Antibody Fv design against anaerobic nitric oxide reductase flavorubredoxin

Target, from Clostridiaceae (possibly one domain of the protein): MDPAGYEVVPEAPSPIPSESATPMNTEMPTYVCTVCGYVYDPVAGDPDNGVDPGTPWEEVPSDWTCPLCGVGKDQFEQN

Starting Fv: VH: QVQLVQSGAEVRKPGASTKVSCKASGYTFDKSFLHWVRQAPGQGLEWMGIIRLGSGSTTYAQKLQGRVTMTRDTSTSTVYMELSSLRSEDTAVYYCARNLRPTASQGVLEEYWGQGTLVTVSS VL: QSVLTQPSSVSGTPGQRVTISCSGSSSPKNIPLINWYQQLPGTAPKLLIYGSNNRPSGVPDRFSGSKSGTSASLAISGLQSEDEADYYCAALDISTLTFVFGGGTKLTVL

Co-folded model of the target and the binder:
Amino acid sequence: MDPAGYEVVPEAPSPIPSESATPMNTEMPTYVCTVCGYVYDPVAGDPDNGVDPGTPWEEVPSDWTCPLCGVGKDQFEQN
Amino acid sequence: QVQLVQSGAEVRKPGASTKVSCKASGYTFDKSFLHWVRQAPGQGLEWMGIIRLGSGSTTYAQKLQGRVTMTRDTSTSTVYMELSSLRSEDTAVYYCARNLRPTASQGVLEEYWGQGTLVTVSS
Amino acid sequence: QSVLTQPSSVSGTPGQRVTISCSGSSSPKNIPLINWYQQLPGTAPKLLIYGSNNRPSGVPDRFSGSKSGTSASLAISGLQSEDEADYYCAALDISTLTFVFGGGTKLTVL
């Protein structure tokens, strides 16, 4: 999904930024709740529920739920 | 500006069908969901169903399963709700509504409702 | 019958705090979140509270929501005459993947 951003030494203890690949024609994809239609947009995040703007879907906590209908991430699909 | 403009009021006889349209403008039609909600005179809101505009797939309220059909026409940015075998208790204002979603402005959520379509079923 | 039960009416005077209750079925796992809608006379509904306790942009902070189990409450502090409206709770029922509205509460401002 997200292309490898930098070629950081793969086994270095330093983390590589997971979103170092700057959007060109593929911004961080949005995800839609297949039950209610709520859209998770990484640019906006879900800050009222602890997900800061700029958080890619993969970094959204696994226990996060749709803020409109309460279903889990497993009910979301990439747009 | 996002707008949902619905077709005009209708009068139908029992047993007939009605087809209400909801024309959307001001957003990318293929990536939205639309809900339909109705309200009989003096009564509360009743959720009817949802259509996923990208795929055309639908989920309907159990009470209406078999009588309701929701479709879309991407070329005209229009959603349709058809209700068949009409009864007097189907007299209601019918609303289309777009799901709440974040905007480009962080933390701002938007929803949109059509103006409502009165469908009167009378013998 | 609505799965979500609300009182049919509530009243208050300007400046008061009022609450509107919303009681779900006995299974809280099936209704994780409650949303609230305001419907002013002659208008389409407007989302007031989502995710049980969040306000969309443009909704005054005198509106607040809470939920415990299958019971939820909408509170309106500093009641104003323009708050006179019908109020609906709404939820996804996860067991059926369908939405339900409560029966509605008419708020009268005396």

The site centres on two cysteine-bearing stretches of the target, V32 to V39 and C66 to G70. In the starting Fv, the heavy chain mainly covers the first and the light chain the second, through side-chain packing and hydrogen bonds to the target backbone. Numbering is sequential along each chain.

All structures and binding effects here are computed predictions, not measurements. Each mutant is made from and compared with the template, the best design so far, and its swaps carry forward only if it becomes the new template.

1. Heavy-chain F33→L and L100→E with light-chain F99→E come out behind in the prediction. In the template, both phenylalanines lie against target C36, and heavy-chain L100 meets target L68. The mutant cannot be placed reliably, so the cause is an inference: two carboxylates probably suit these nonpolar contacts poorly.

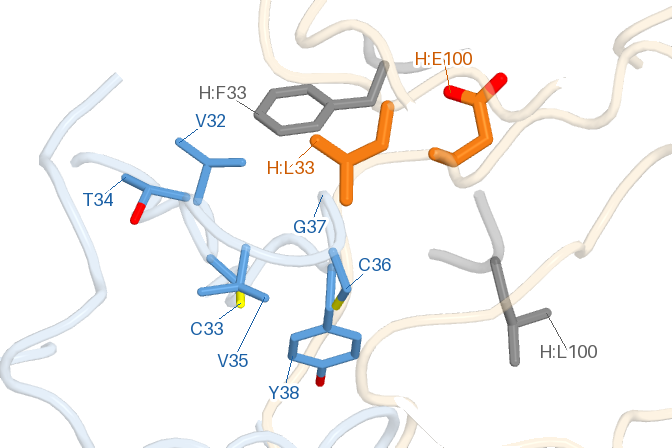
Heavy-chain F33→L and L100→E are overlaid on the template's pose, with old side chains gray, new ones orange and target V32 to Y38 blue. Dashes in these pictures mark polar contacts in a single prediction; the discussion ignores those that don't recur across predictions.

2. Heavy-chain F33→N plus light-chain P32→R is predicted to bind worse. The original ring spans target V32, T34, C36 and G37, while the proline rests on target G70. No dependable pose emerges, but a small amide and a flexible, charged side chain may both be poor substitutes for packing rings.

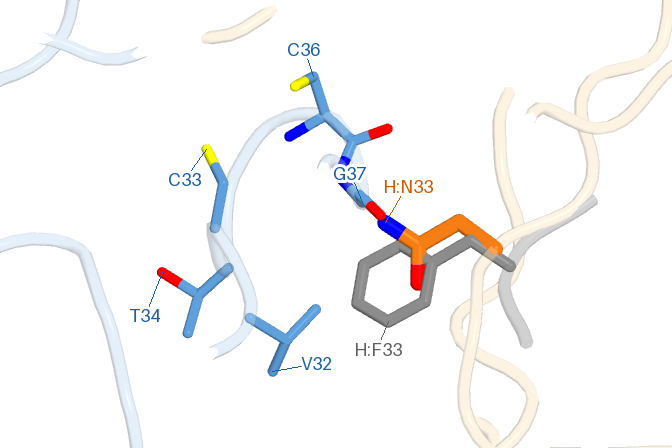
Heavy-chain F33→N is overlaid on the template's pose near target V32, T34 and C36.

3. Pairing heavy-chain L100→I with light-chain N35→R gives a predicted loss. Both original residues engage target L68, the leucine by packing and the asparagine by a hydrogen bond to its backbone. The new contacts are uncertain; arginine may be too long to keep that bond, or isoleucine's branching may fit badly.

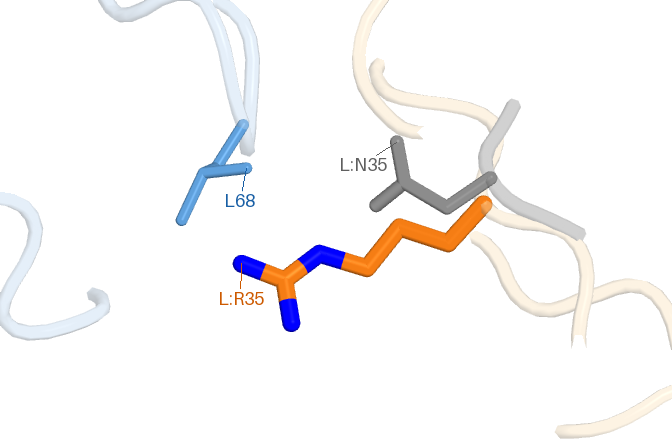
Light-chain N35→R is superimposed on the template beside target L68.

4. With heavy-chain F33→N and light-chain G51→Y and F99→Y, the modelled interaction gets weaker. The template's light-chain G51 makes a backbone-to-backbone hydrogen bond with target P67, a close approach that tyrosine could obstruct. Both rings on target C36 also change, and without a trustworthy pose no single swap can be blamed.

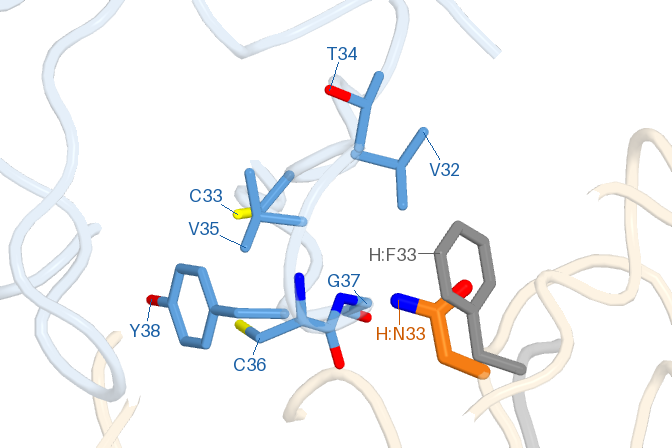
Heavy-chain F33→N appears in the template's pose with target V32 to Y38.

5. The mutant carrying heavy-chain H35→I and light-chain P32→W and Y50→R is inferior by the score. Isoleucine cannot reproduce the histidine's hydrogen bond to the backbone of target C36. The light-chain swaps may also disturb packing on target G70, P67 and L68, although the mutant's placement is unresolved.

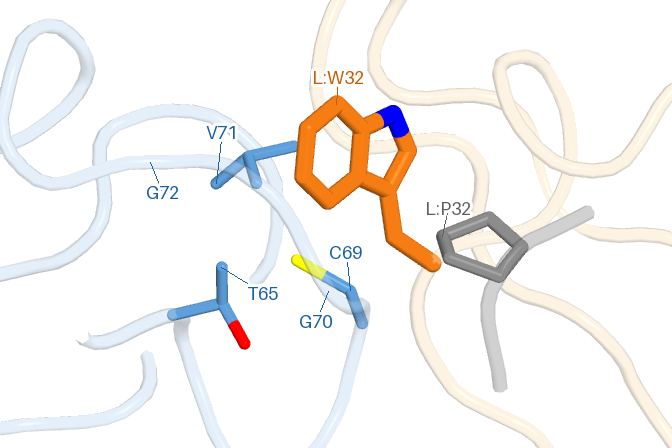
Light-chain P32→W is laid over the template near target T65 and C69 to G72.

6. Heavy-chain R101→L with light-chain Y50→R is predicted to bind worse. The template's arginine lies against target V39, and its tyrosine covers target P67 and L68. With no reliable new pose, one plausible cost is trading an aromatic face for a charge beside that nonpolar pair.

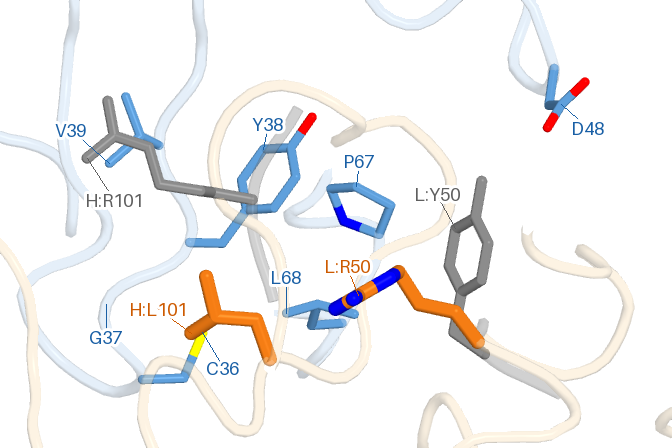
Heavy-chain R101→L and light-chain Y50→R are overlaid on the template near target V39, P67 and L68.

7. Heavy-chain R101→V and light-chain P32→M and F99→L together bring a predicted loss. The original residues contact target V39, G70 and C36, respectively. All the replacements are hydrophobic, yet the mutant finds no convincing pose, suggesting that shape and reach matter as well as nonpolar character.

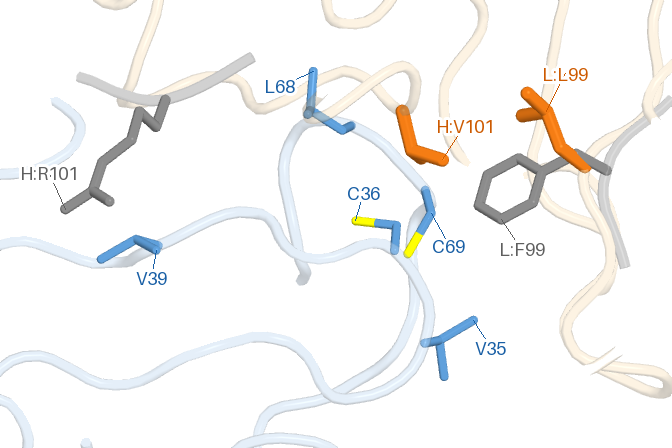
Heavy-chain R101→V and light-chain F99→L are superimposed on the template near target V35, C36 and V39.

8. Heavy-chain L100→P comes out ahead in the prediction and becomes the template. Proline sits against target L68 just as leucine does, so the contacts do not explain the gain. Its ring restricts the backbone and may hold CDR-H3 in a shape suited to the site.

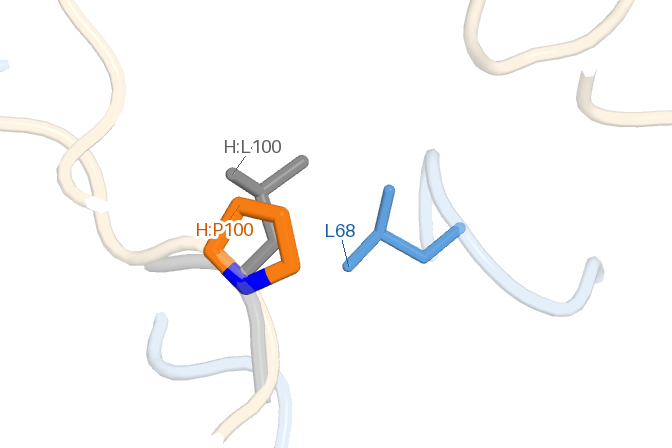
Heavy-chain L100→P is shown beside target L68.

9. Heavy-chain P102→E and T103→S with light-chain L33→A produce a large predicted loss. In the template, the leucine spans target P67 to G70, the proline meets target Y38 and A44, and the threonine grazes target A44. The new pose is uncertain, but alanine probably leaves a gap, while glutamate may loosen CDR-H3.

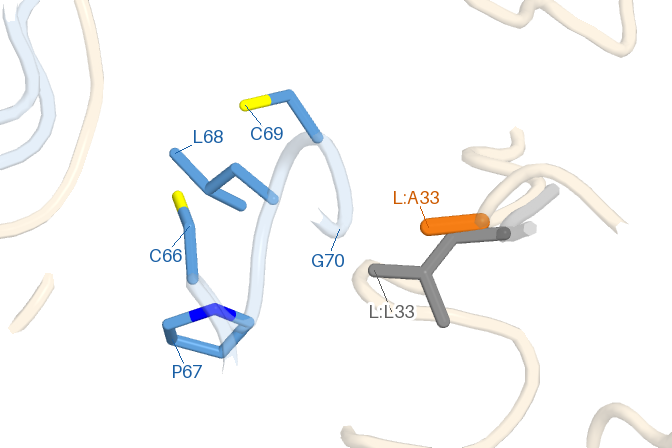
Light-chain L33→A is overlaid on the template beside target C66 to G70.

10. With heavy-chain A104→S and Q106→S, the modelled interaction gets stronger, and both swaps join the template. Heavy-chain S104 brushes target D41 and V43, where alanine has no steady contact; position 106 has none in either form. Elsewhere, heavy-chain N99 gains a hydrogen bond to the target G37 backbone, heavy-chain H35 loses its bond to target C36, and heavy-chain P102 trades target A44 for V39. The benefit may come from the loop resettling.

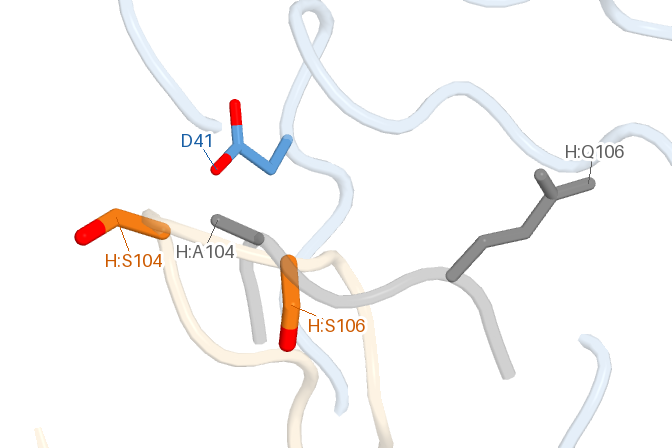
Heavy-chain A104→S and Q106→S are shown with target D41, the earlier binder overlaid on the new pose.

11. Heavy-chain F33→L, N99→S and R101→S are together superior by the score and are carried forward. Leucine keeps target T34, C36 and G37 but gives up V32 and V35. Heavy-chain S99 hydrogen-bonds to the backbone of target C36 instead of G37, and heavy-chain S101 adds a bond to that of target V39.

Heavy-chain H35 also regains its bond, heavy-chain K31 reaches target N79, and heavy-chain P102 returns from target V39 to A44, while heavy-chain I50 leaves target C36. Smaller side chains may let the Fv settle against the target backbone, though the credit belongs to the set.

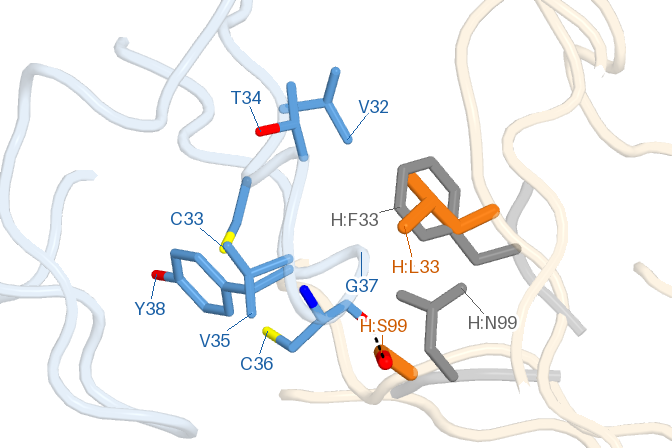
Heavy-chain F33→L and N99→S are shown along target V32 to Y38.

12. Heavy-chain S99→Q is predicted to bind far worse. Glutamine still touches target G37 but lacks the hydrogen bond to the target C36 backbone. Heavy-chain S101 also loses its bond to target V39, and heavy-chain P102 its packing on target Y38. Since serine and asparagine both bond from this position, glutamine is probably too long and displaces its neighbours.

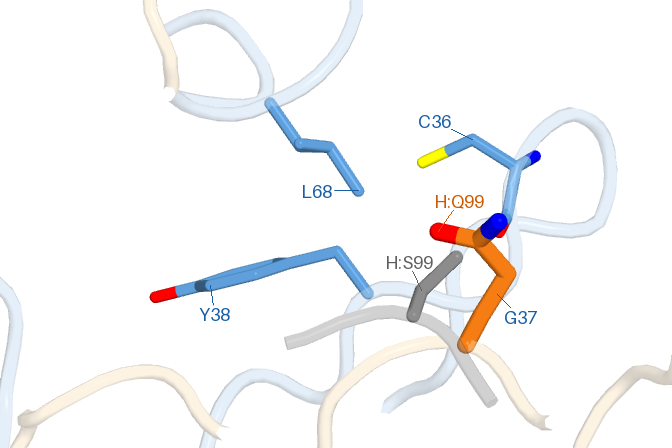
Heavy-chain S99→Q is shown among target C36, G37, Y38 and L68.

13. Heavy-chain T103→S with light-chain L92→V falls behind in the prediction. Serine keeps the threonine's faint contact with target A44 but not the one with D41, while valine meets target V35 and C69 as leucine does. These small differences do not clearly explain the loss.

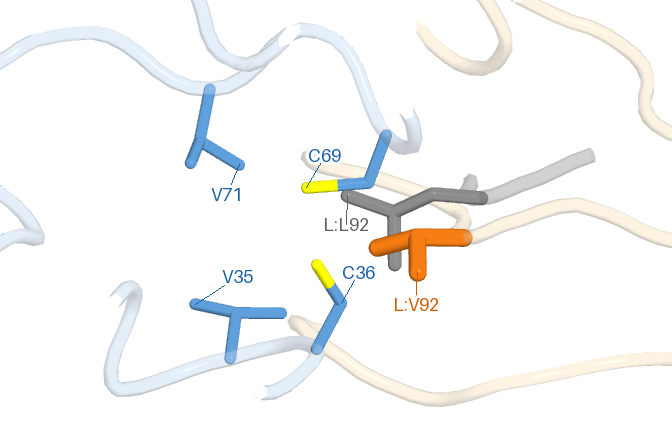
Light-chain L92→V is shown with target V35, C36, C69 and V71.

14. Heavy-chain G107→Q plus light-chain N54→K leaves predicted binding about level, and the template stays. Where glycine only skims target A44, glutamine bonds to its backbone and packs against it and target P47. Lysine lies against target D48, which asparagine merely brushes. The cost of ordering two long side chains may offset the added contacts.

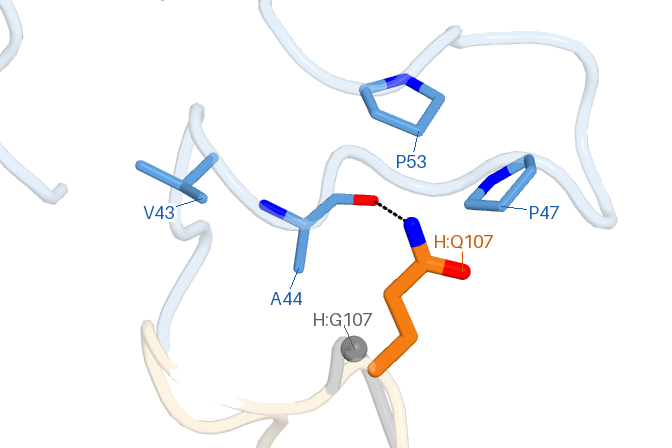
Heavy-chain G107→Q is shown near target V43, A44, P47 and P53.

15. With heavy-chain K31→H, I50→Y and S104→W, the modelled interaction gets much weaker. In the template, the lysine rests on target N79, the isoleucine grazes target T34 and V35, and the serine grazes target D41 and V43. No reliable pose results; the bulky rings may need more room than those light contacts leave.

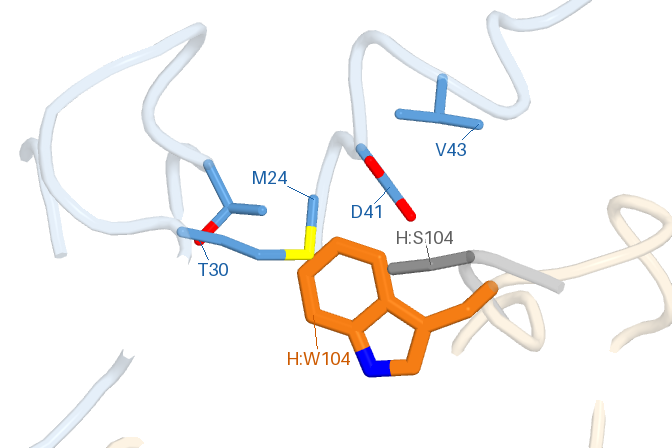
Heavy-chain S104→W is shown with target M24, T30, D41 and V43.

16. Heavy-chain L33→V, H35→Y and P102→F come out far behind in the prediction. The original leucine and histidine converge on target C36, the latter through a hydrogen bond, while the proline meets target Y38 and A44. The new contacts are unknown, but valine may fall short and the larger rings may crowd the site.

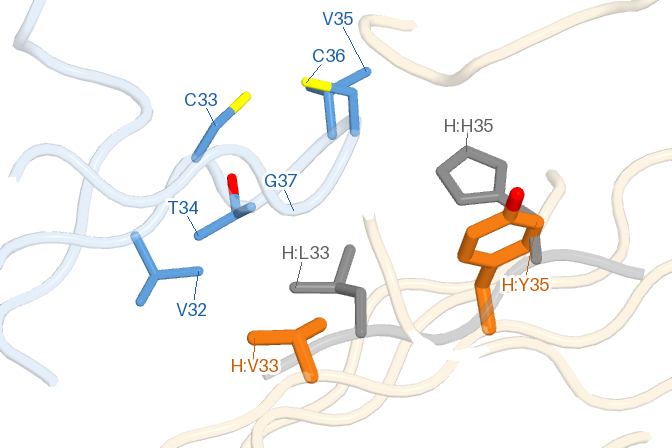
Heavy-chain L33→V and H35→Y are shown beside target V32 to G37.

17. Heavy-chain P100→V with light-chain N54→A gives a large predicted loss. Valine loses the proline's contact with target L68, and alanine the asparagine's slight touch on target D48 and N49. The pose shifts, removing the packing of heavy-chain S99 on target G37 and heavy-chain P102 on target Y38 and A44. This fits a loop-shaping role for proline, although the light-chain swap may contribute.

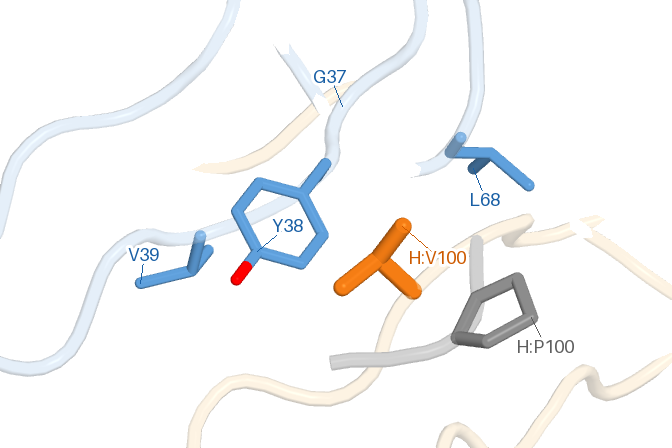
Heavy-chain P100→V is shown with target G37, Y38, V39 and L68.

18. Heavy-chain L53→P with light-chain N54→K and L92→V is predicted to bind better and becomes the template. Heavy-chain position 53 still has no steady contact, the lysine only brushes target D48 and N49, and the valine keeps target V35 and C69.

Elsewhere, heavy-chain R52 exchanges its bond to the target T34 backbone for a salt bridge with target E77. Heavy-chain I50 regains target C36, heavy-chain L33 trades target C36 for V32, and light-chain Y50 loses a hydrogen bond to target D48. The light-chain swaps appear without a gain in mutants 13 and 14, so proline may help by repositioning the adjacent arginine, but no mutant isolates it.

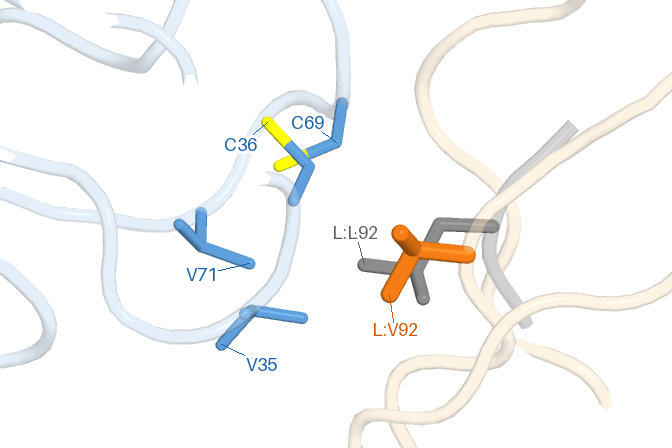
Light-chain L92→V is shown amid target V35, C36, C69 and V71.

Mutant 18 is the best design overall and is predicted to bind far better than the starting Fv. It carries heavy-chain F33→L, L53→P, N99→S, L100→P, R101→S, A104→S and Q106→S, with light-chain N54→K and L92→V.

Final Fv: VH: QVQLVQSGAEVRKPGASTKVSCKASGYTFDKSLLHWVRQAPGQGLEWMGIIRPGSGSTTYAQKLQGRVTMTRDTSTSTVYMELSSLRSEDTAVYYCARSPSPTSSSGVLEEYWGQGTLVTVSS VL: QSVLTQPSSVSGTPGQRVTISCSGSSSPKNIPLINWYQQLPGTAPKLLIYGSNKRPSGVPDRFSGSKSGTSASLAISGLQSEDEADYYCAAVDISTLTFVFGGGTKLTVL

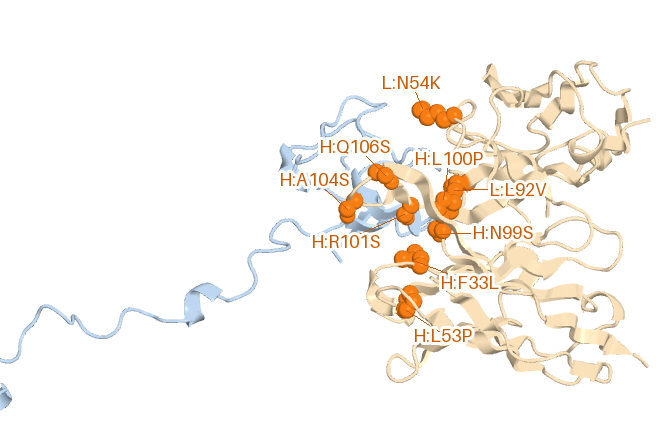
The final complex shows the target in pale blue and the binder in pale orange, with side chains that differ from the start as orange spheres.

The predictions favor a binder that meets this target's exposed backbone with compact polar side chains: heavy-chain H35 and S99 at target C36, heavy-chain S101 at target V39, and light-chain N35 at target L68. Nonpolar packing surrounds these bonds. Heavy-chain L33 and I50 cover target V32, T34, C36 and G37, while light-chain P32, L33, Y50, V92 and L97 cover target V35 and P67 to G70.

Proline is favored at heavy-chain position 100, against target L68, and is retained at 102, against target Y38. At the rim, the preferred design pairs positively charged heavy-chain R52 with target E77, and small, polar heavy-chain S104 with target D41.

The predictions argue most directly against a side chain as long as glutamine at heavy-chain position 99. With less certainty, because those swaps come in groups, they also disfavor new charges on the nonpolar patch around target C36 and L68, shortening light-chain L33, and large aromatic rings at heavy-chain positions 35, 50, 102 and 104.